# Reading a minibinder's interface with Ho5U methyltransferase

The starting design is a helical minibinder of 76 residues that rests its first and third helices and its tail against Ho5U methyltransferase from Clostridia.

Starting design: SRRMRRIVRELRAMLRLAEFLRSEAEDPERAASIDELIANLRSALEEAGGESDDALEERLEVAREGSREQLNAYLP

Target: MKNLFSGEAFKKLPDELLKMRAAFREGGIPSALTDTLSLLCDCVFEKKPTKILEIGTATGISGTAMLLTSEKSKLVTIEKDEDSFNEAKLTFEKFGVSARKRQILGDAGDIINYIDDQFDFIFLDGAKARYLDYYDDLTRLLTSGGVLFADNVLFRGYVRGGVKYRHRENTIVRNMRDFLEKIERDERYSQAVYEIGDGVLIAEKL

Predicted starting complex, target first:
Amino acid sequence: MKNLFSGEAFKKLPDELLKMRAAFREGGIPSALTDTLSLLCDCVFEKKPTKILEIGTATGISGTAMLLTSEKSKLVTIEKDEDSFNEAKLTFEKFGVSARKRQILGDAGDIINYIDDQFDFIFLDGAKARYLDYYDDLTRLLTSGGVLFADNVLFRGYVRGGVKYRHRENTIVRNMRDFLEKIERDERYSQAVYEIGDGVLIAEKL
Amino acid sequence: SRRMRRIVRELRAMLRLAEFLRSEAEDPERAASIDELIANLRSALEEAGGESDDALEERLEVAREGSREQLNAYLP
Repeated sequence: MKNLFSGEAFKKLPDELLKMRAAFREGGIPSALTDTLSLLCDCVFEKKPTKILEIGTATGISGTAMLLTSEKSKLVTIEKDEDSFNEAKLTFEKFGVSARKRQILGDAGDIINYIDDQFDFIFLDGAKARYLDYYDDLTRLLTSGGVLFADNVLFRGYVRGGVKYRHRENTIVRNMRDFLEKIERDERYSQAVYEIGDGVLIAEKL
Repeated sequence: SRRMRRIVRELRAMLRLAEFLRSEAEDPERAASIDELIANLRSALEEAGGESDDALEERLEVAREGSREQLNAYLP
């Protein structure tokens, strides 16, 4: 993992992108934590992907960051919330990366089932309860040597145990534990979980 | 039935996706093809609102599979 955790790619991001990210977070709009975004940029810089799939566009900050970090990459990004979809469109336009992205409005679980292309990088930043549901599609969509980067896999620490959580969160925690356990035992992957932000899984399909 | 509810859910999801793809379509030939797909999906959903039996469920599964193939043409 040479240069993972260096933060060098993150430091090269435009200040205006980081100001927009901060403004969205102050407005209560979710965005990847700083340490997670820094790790994502390092991972993209090292991998130099040709085609990126992002599940969970949000306001386009992470997608823009990945495209700016890897100038030859193309992005397919999926968002179910129309307001977020439209905000992300403006973000991509503002930073001059619109020619390298395809946005799709809809539920990722439905859409990825219909995608036949493959990706050498997948950023999974969507609905945590759905990561296990996506598993077979994610594996099919990854090239050999492709990287899966999954955000928030420890979910406020609940997934590792010893932290109390409400009953409505039982399904999310159980599904995430099953997801992590499944990929750990899957010989098609070399993987590790990092305690950065709310937990990051980085897995390479062999 | 549980099977019929799954089929209806999937057909509705396909319709929403087809409508999004239609909103993006600039090529008239693509637009016409997507309009036909939308009409077929709406017809299937209307049929699903009637009385459910195994024959209907099988016909709707065939329609779902055919619609999947058409949607692939407009996705990566």

On binder helix 1, A13, M14 and L17 cover a helical patch formed by target D110, I111 and Y114. Binder F20 lies against target F85, I104 and L105, and binder E24 forms a salt bridge with target R102. From helix 3, R68, N72 and Y74 hydrogen-bond to target N113, D116 and R102, respectively. In the tail, L75 leans on target Y114, and P76 on target V76 and I115.

Every structure and binding effect described here is computed, not measured. Each design changes the incumbent, meaning the best binder so far.

## 1. P76H

Is P76H predicted to make this a weaker binder?

Result: Yes, much weaker. The terminal proline fits against target V76 and I115 and shares a backbone hydrogen bond with target D116. With histidine, the binder has no reliable placement, suggesting that a compact, nonpolar ring suits this spot.

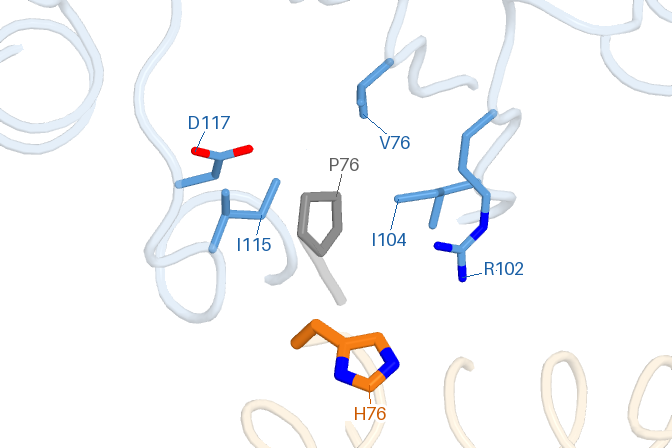
P76H laid onto the earlier pose near target V76, I115 and D117, with the old side chain gray, the new one orange and target residues blue. Only one of the repeated predictions is pictured each time, with dashes for its possible hydrogen bonds; a bond that most other predictions lack is treated as absent in the text.

## 2. L17I, F20M and Y74K

Is the L17I, F20M, Y74K design expected to outperform the incumbent at binding?

Result: No, it underperforms, and its position is uncertain. Reshaping L17 and removing the F20 ring may loosen the hydrophobic fit around target I111 and F85, but their effects cannot be separated from that of Y74K.

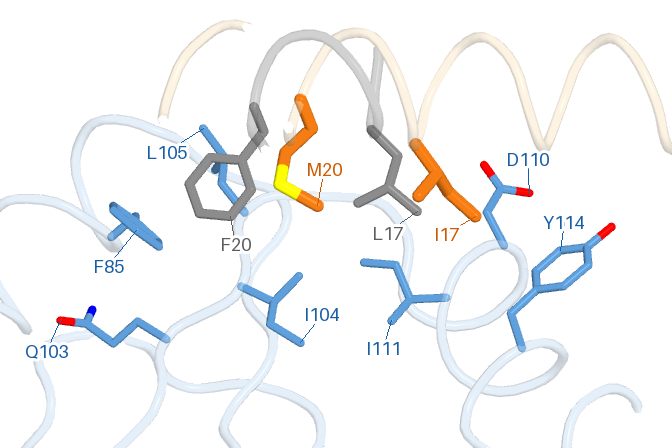
F20M and L17I, with target F85, I104, L105, I111 and Y114.

## 3. E24L

Is E24L likely to strengthen predicted binding?

Result: No, it probably weakens it greatly. Leucine has no charge to sustain the salt bridge with target R102, a plausible reason why no convincing pose emerges.

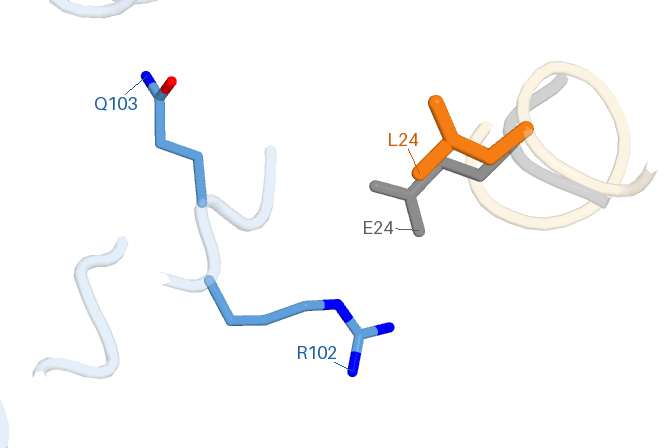
E24L laid onto the earlier pose beside target R102 and Q103.

## 4. L17V, F20Y and L75V

Do L17V, F20Y and L75V weaken modelled binding?

Result: Yes, they weaken it. The binder shifts, and its new Y20 leaves target F85 and L105 to hydrogen-bond with target K51 and D117. Binder V17 adds target I115 to its neighbours, while V75 trades target Y114 for D116. These gains apparently fail to repay the losses, which include hydrogen bonds from binder R68 and Y74.

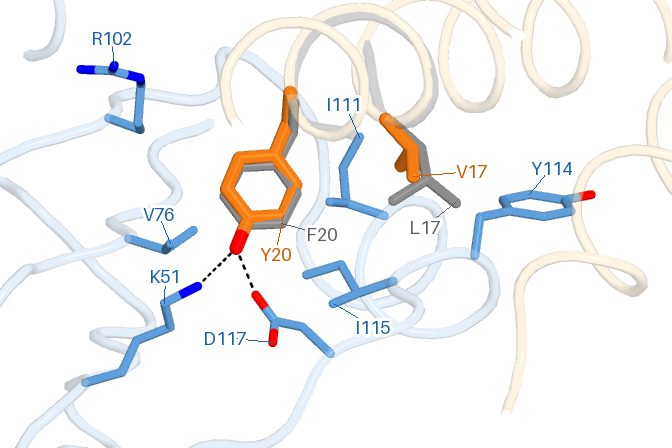
F20Y and L17V, with the old binder laid onto the new pose, near target K51, I111, Y114 and D117.

## 5. L21W, E24Y and R68W

Does the L21W, E24Y, R68W design beat the incumbent in computed binding?

Result: No, it falls far behind and cannot be placed with confidence. Binder L21 only grazes target R102, but E24 pairs with that arginine, and R68 bonds to the backbone of target N113. Replacing these polar partners with bulky aromatics may be the cost.

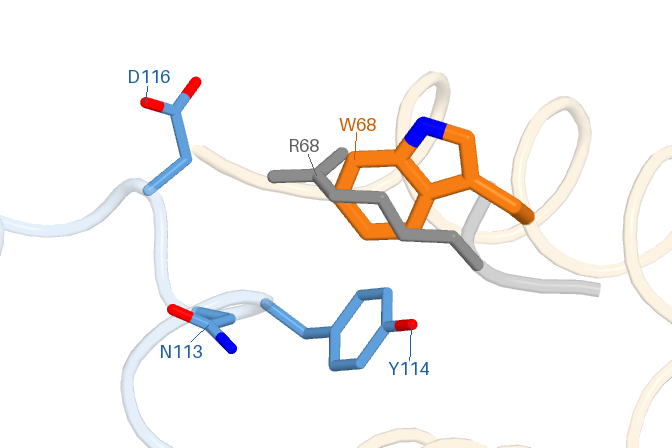
R68W, with target N113, Y114 and D116.

## 6. A13E, F20L and L71I

Are A13E, F20L and L71I expected to strengthen binding?

Result: No, they probably weaken it sharply. No dependable pose remains to inspect. A13E may repel target D110, and F20L removes the aromatic partner of target F85. L71I alters a residue that only brushes target Y114.

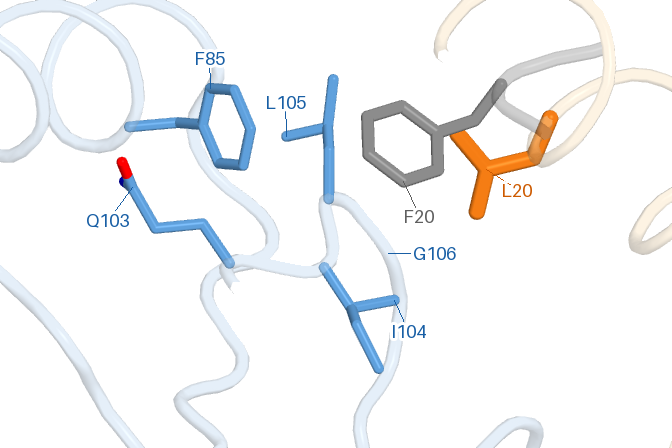
F20L, with target F85, I104 and L105.

## 7. E24D

Does E24D make the binder weaker in the prediction?

Result: Yes, far weaker. Aspartate keeps the negative charge but is one carbon shorter, and the pose becomes uncertain. Taken with E24L, this suggests that pairing with target R102 needs reach as well as charge.

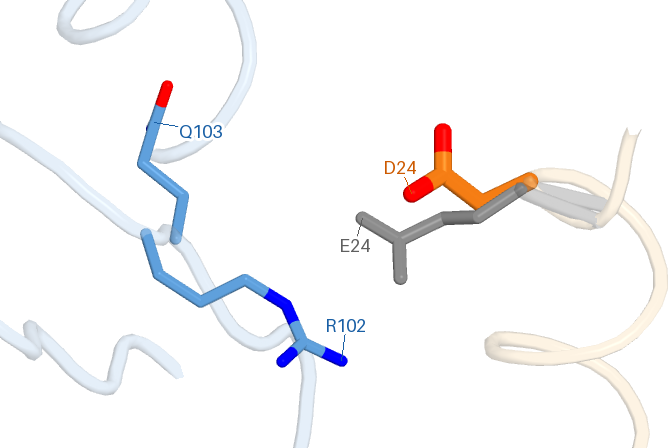
E24D laid onto the earlier pose beside target R102 and Q103.

## 8. E24D, N72D and Y74R

Is the E24D, N72D, Y74R design predicted to bind better than the incumbent?

Result: No, much worse, with no settled placement. E24D is already damaging alone. In addition, N72D puts an acid where the binder meets target D116, and Y74R a positive charge near target R102, so neither is an obvious rescue.

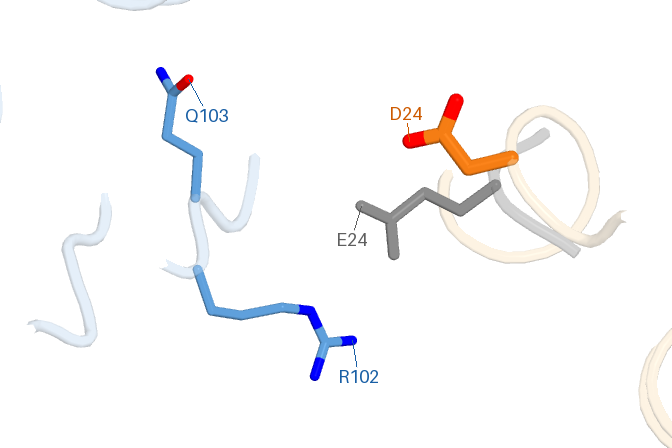
E24D from this combination, laid onto the earlier pose near target R102 and Q103.

## 9. L17M

Is L17M likely to tighten modelled binding?

Result: No, it probably loosens it greatly. Leucine nestles against target I111 and Y114, whereas methionine yields no trustworthy pose. Both are hydrophobic, so leucine's particular shape may be what matters.

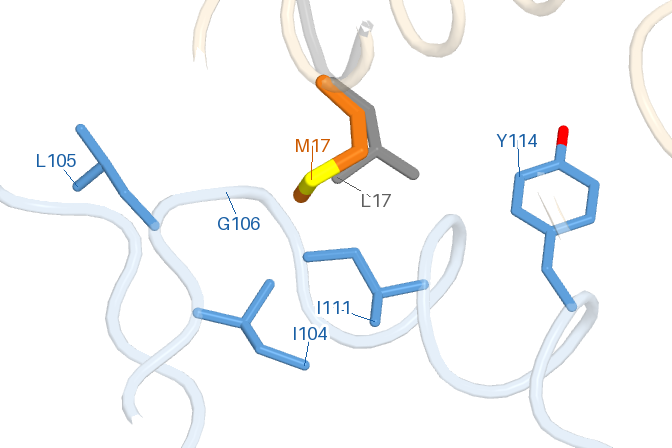
L17M laid onto the earlier pose near target I104, L105, I111 and Y114.

## 10. A13K and L21F

Are A13K and L21F predicted to make a weaker binder?

Result: No, a stronger one, which becomes the incumbent. K13 keeps alanine's contact with target D110 and adds a salt bridge, while F21, like leucine, only skims target R102. Binder E10 gains a hydrogen bond to target Y114, and P76 reaches target I104 but loses its backbone bond to target D116. The new charge pair is a tempting explanation, though neither change is tested alone.

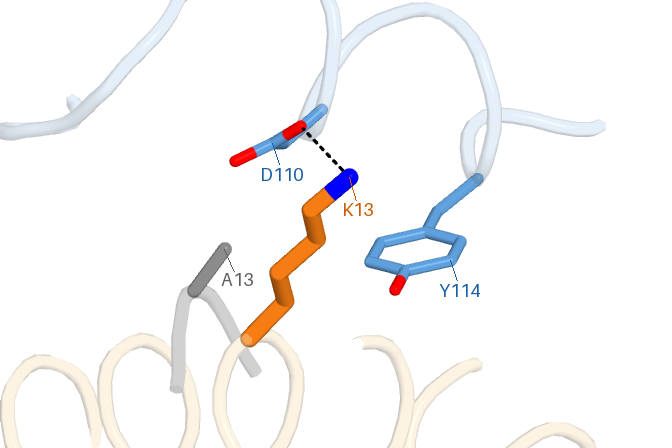
A13K, with target D110 and Y114.

## 11. R68W

Does the R68W design outperform the incumbent at predicted binding?

Result: No, it underperforms badly. In this incumbent, R68 both lies against target Y114 and hydrogen-bonds to its backbone. Tryptophan keeps only the packing, and binder E10 and L17 lose their contacts with that tyrosine. A large ring seems a poor substitute for arginine's polar tip.

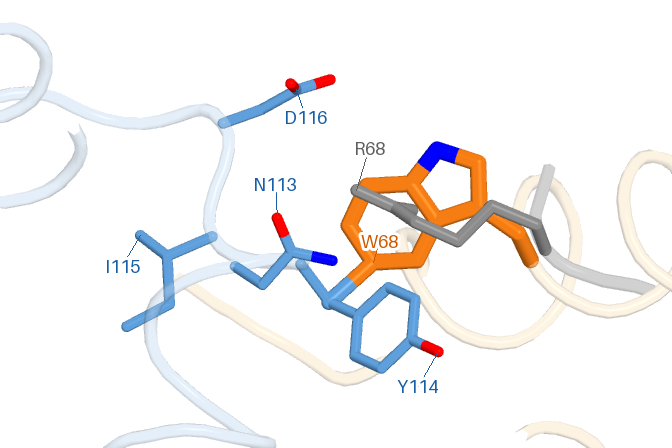
R68W, with target N113, Y114, I115 and D116.

## 12. K13R, L17M and F20W

Are K13R, L17M and F20W likely to improve computed binding?

Result: No, they probably weaken it. R13 preserves the salt bridge to target D110, but the binder shifts. M17 scarcely reaches target I111, and W20 holds target F85 while losing I104 and L105. Poorer hydrophobic packing along helix 1 may outweigh the contacts gained by helix 3.

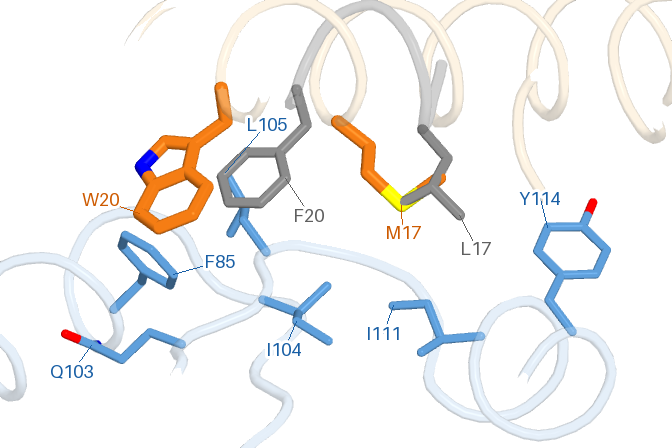
F20W and L17M, with target F85, I104, L105 and I111.

## 13. N40F

Is N40F expected to weaken binding?

Result: No, it strengthens it, and F40 joins K13 and F21 in the incumbent. Position 40, on helix 2, makes no lasting target contact before or after. Elsewhere, binder L71 gains target I111 and I115, and N72 bonds to the backbone of target D116, while binder E10, M14 and L17 lose contacts with target Y114. The effect may be indirect, as the contacts do not explain it.

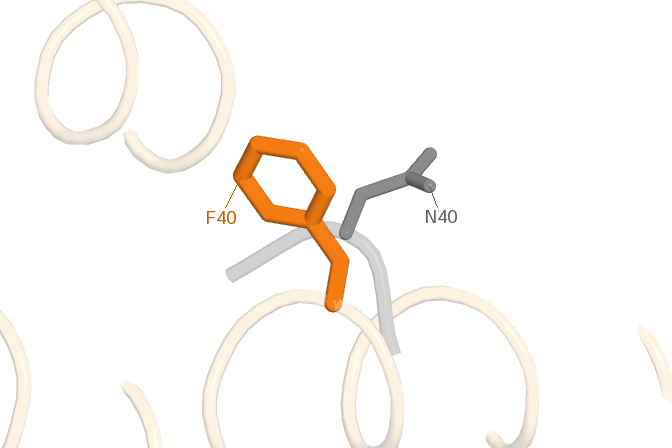
N40F, with no target residue close enough to be drawn.

## 14. M14S, R68F and L71F

Is the M14S, R68F, L71F design predicted to surpass the incumbent at binding?

Result: No, it does far worse. S14 gains a hydrogen bond to target Y114, and F71 adds packing with target I104. However, F68 cannot keep the salt bridge that R68 now makes with target D116, and binder N72 loses a hydrogen bond to the same aspartate. Those polar links may matter more than the added contacts.

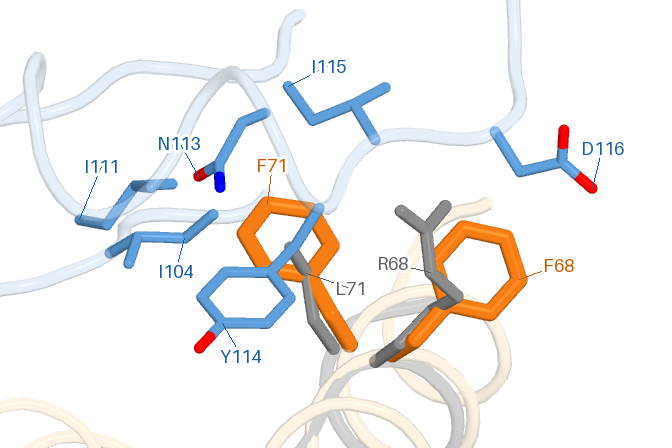
L71F and R68F, with target I104, I111, Y114 and D116.

## 15. K13D and Y74W

Are K13D and Y74W likely to raise predicted affinity?

Result: No, they probably lower it steeply. D13 replaces the salt bridge to target D110 with two neighbouring negative charges. W74 retains the backbone bond to target R102 but loses tyrosine's packing and hydrogen bond with target Q103. Either change could contribute.

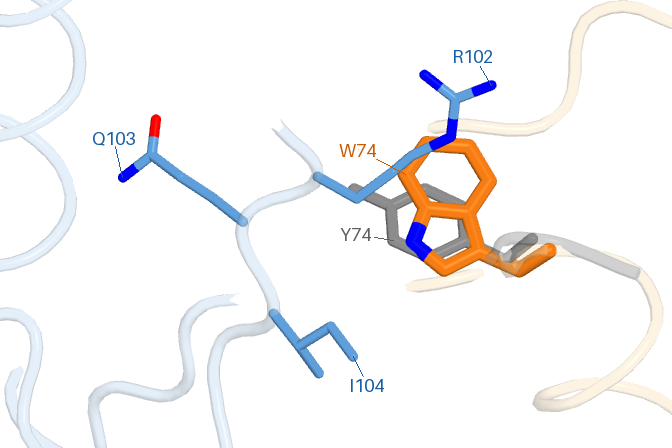
Y74W, with target R102, Q103 and I104.

## 16. F20Y

Does F20Y weaken computed binding?

Result: Yes, by a wide margin. Tyrosine still meets target F85 and gains a hydrogen bond to the backbone of target Q103, but leaves target I104 and L105. Binder L17 also loses target I111. As in design 4, satisfying the hydroxyl appears to draw the ring out of its hydrophobic seat.

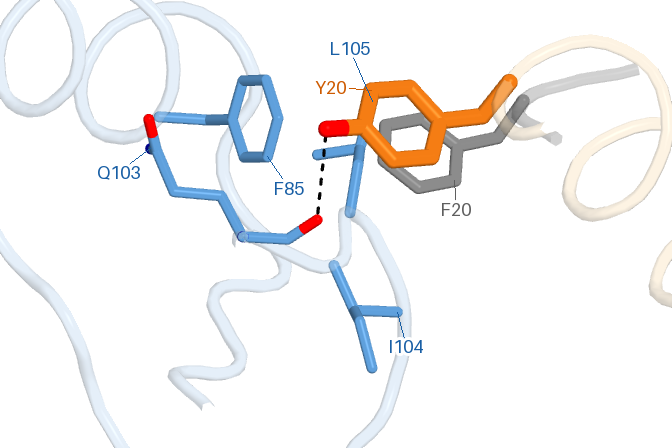
F20Y, with target F85, Q103, I104 and L105.

## 17. K13A, F21L and E69R

Does the K13A, F21L, E69R design outperform the incumbent in modelled binding?

Result: Yes, it outperforms and takes over, returning positions 13 and 21 to their starting residues. A13 still touches target D110, while binder R16 now supplies the salt bridge. Binder E10 and M14 regain target Y114, although L17 and L71 lose target I111. Neither L21 nor R69, on helix 3, contacts the target consistently, and no single change can take the credit.

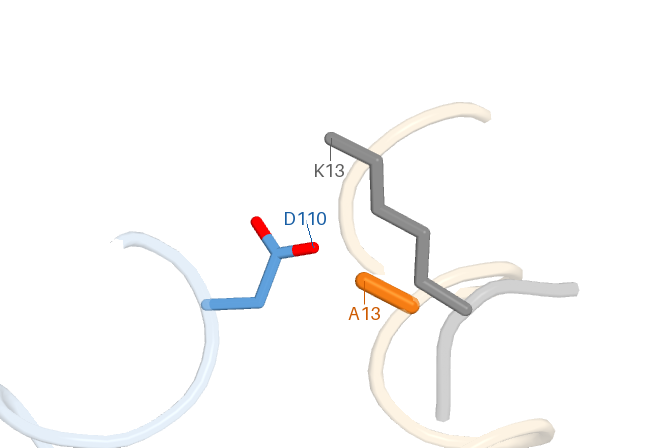
K13A, with target D110.

## 18. A13H, M14K and Y74W

Are A13H, M14K and Y74W expected to strengthen binding?

Result: No, they probably weaken it greatly. H13 hydrogen-bonds to target D110, and K14 bonds with target D110 and Y114, but binder R16 and E10 lose their links to those residues. The new bonds may merely replace old ones, while W74 again forfeits the hydrogen bond to target Q103.

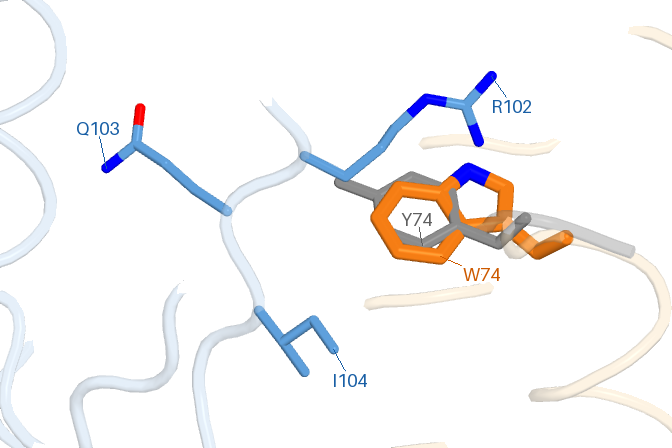
Y74W from this combination, with target R102, Q103 and I104.

## The final design

Design 17 is the best overall, with a confidently modelled interface and far better predicted binding than the start. It differs from the start only by N40F and E69R, neither of which holds a steady contact with the target.

Final sequence: SRRMRRIVRELRAMLRLAEFLRSEAEDPERAASIDELIAFLRSALEEAGGESDDALEERLEVAREGSRRQLNAYLP

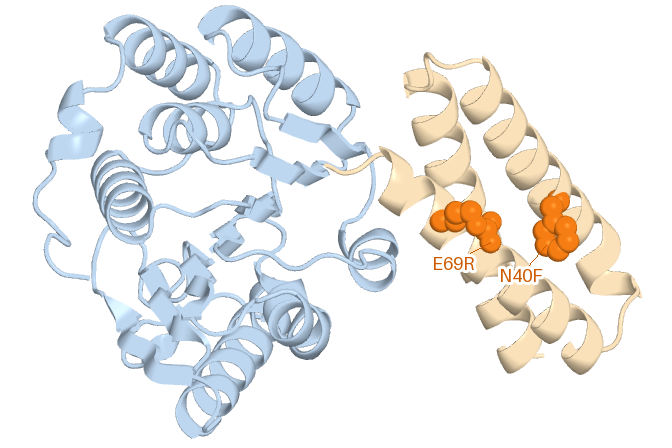
The whole final complex, with the target pale blue, the binder pale orange and side chains that differ from the start as orange spheres.

## What this target wants from a binder

The predictions favor phenylalanine at binder position 20, seated against target F85, I104 and L105. Tyrosine there is costly on its own, and designs carrying leucine, methionine or tryptophan also fall behind. Compact nonpolar residues suit the tail, where L75 and P76 cover target V76.

Around this packing, the predictions favor specific polar partners: binder R68 and N72 for target D116, binder Y74 for target R102 and Q103, and a positive charge at position 13 or 16 for target D110. Target Y114 is surrounded by binder E10, M14, R64, R68 and L71. Binder L17 and E24 are also worth keeping, since even conservative changes hurt the starting design, although neither is among the final design's main contacts.

The predictions disfavor aromatics at position 68 and, on the evidence of combined changes, acids at 13 and tryptophan at 74. They give little reward to new contacts that displace established ones, and they leave room for gains at positions away from the interface.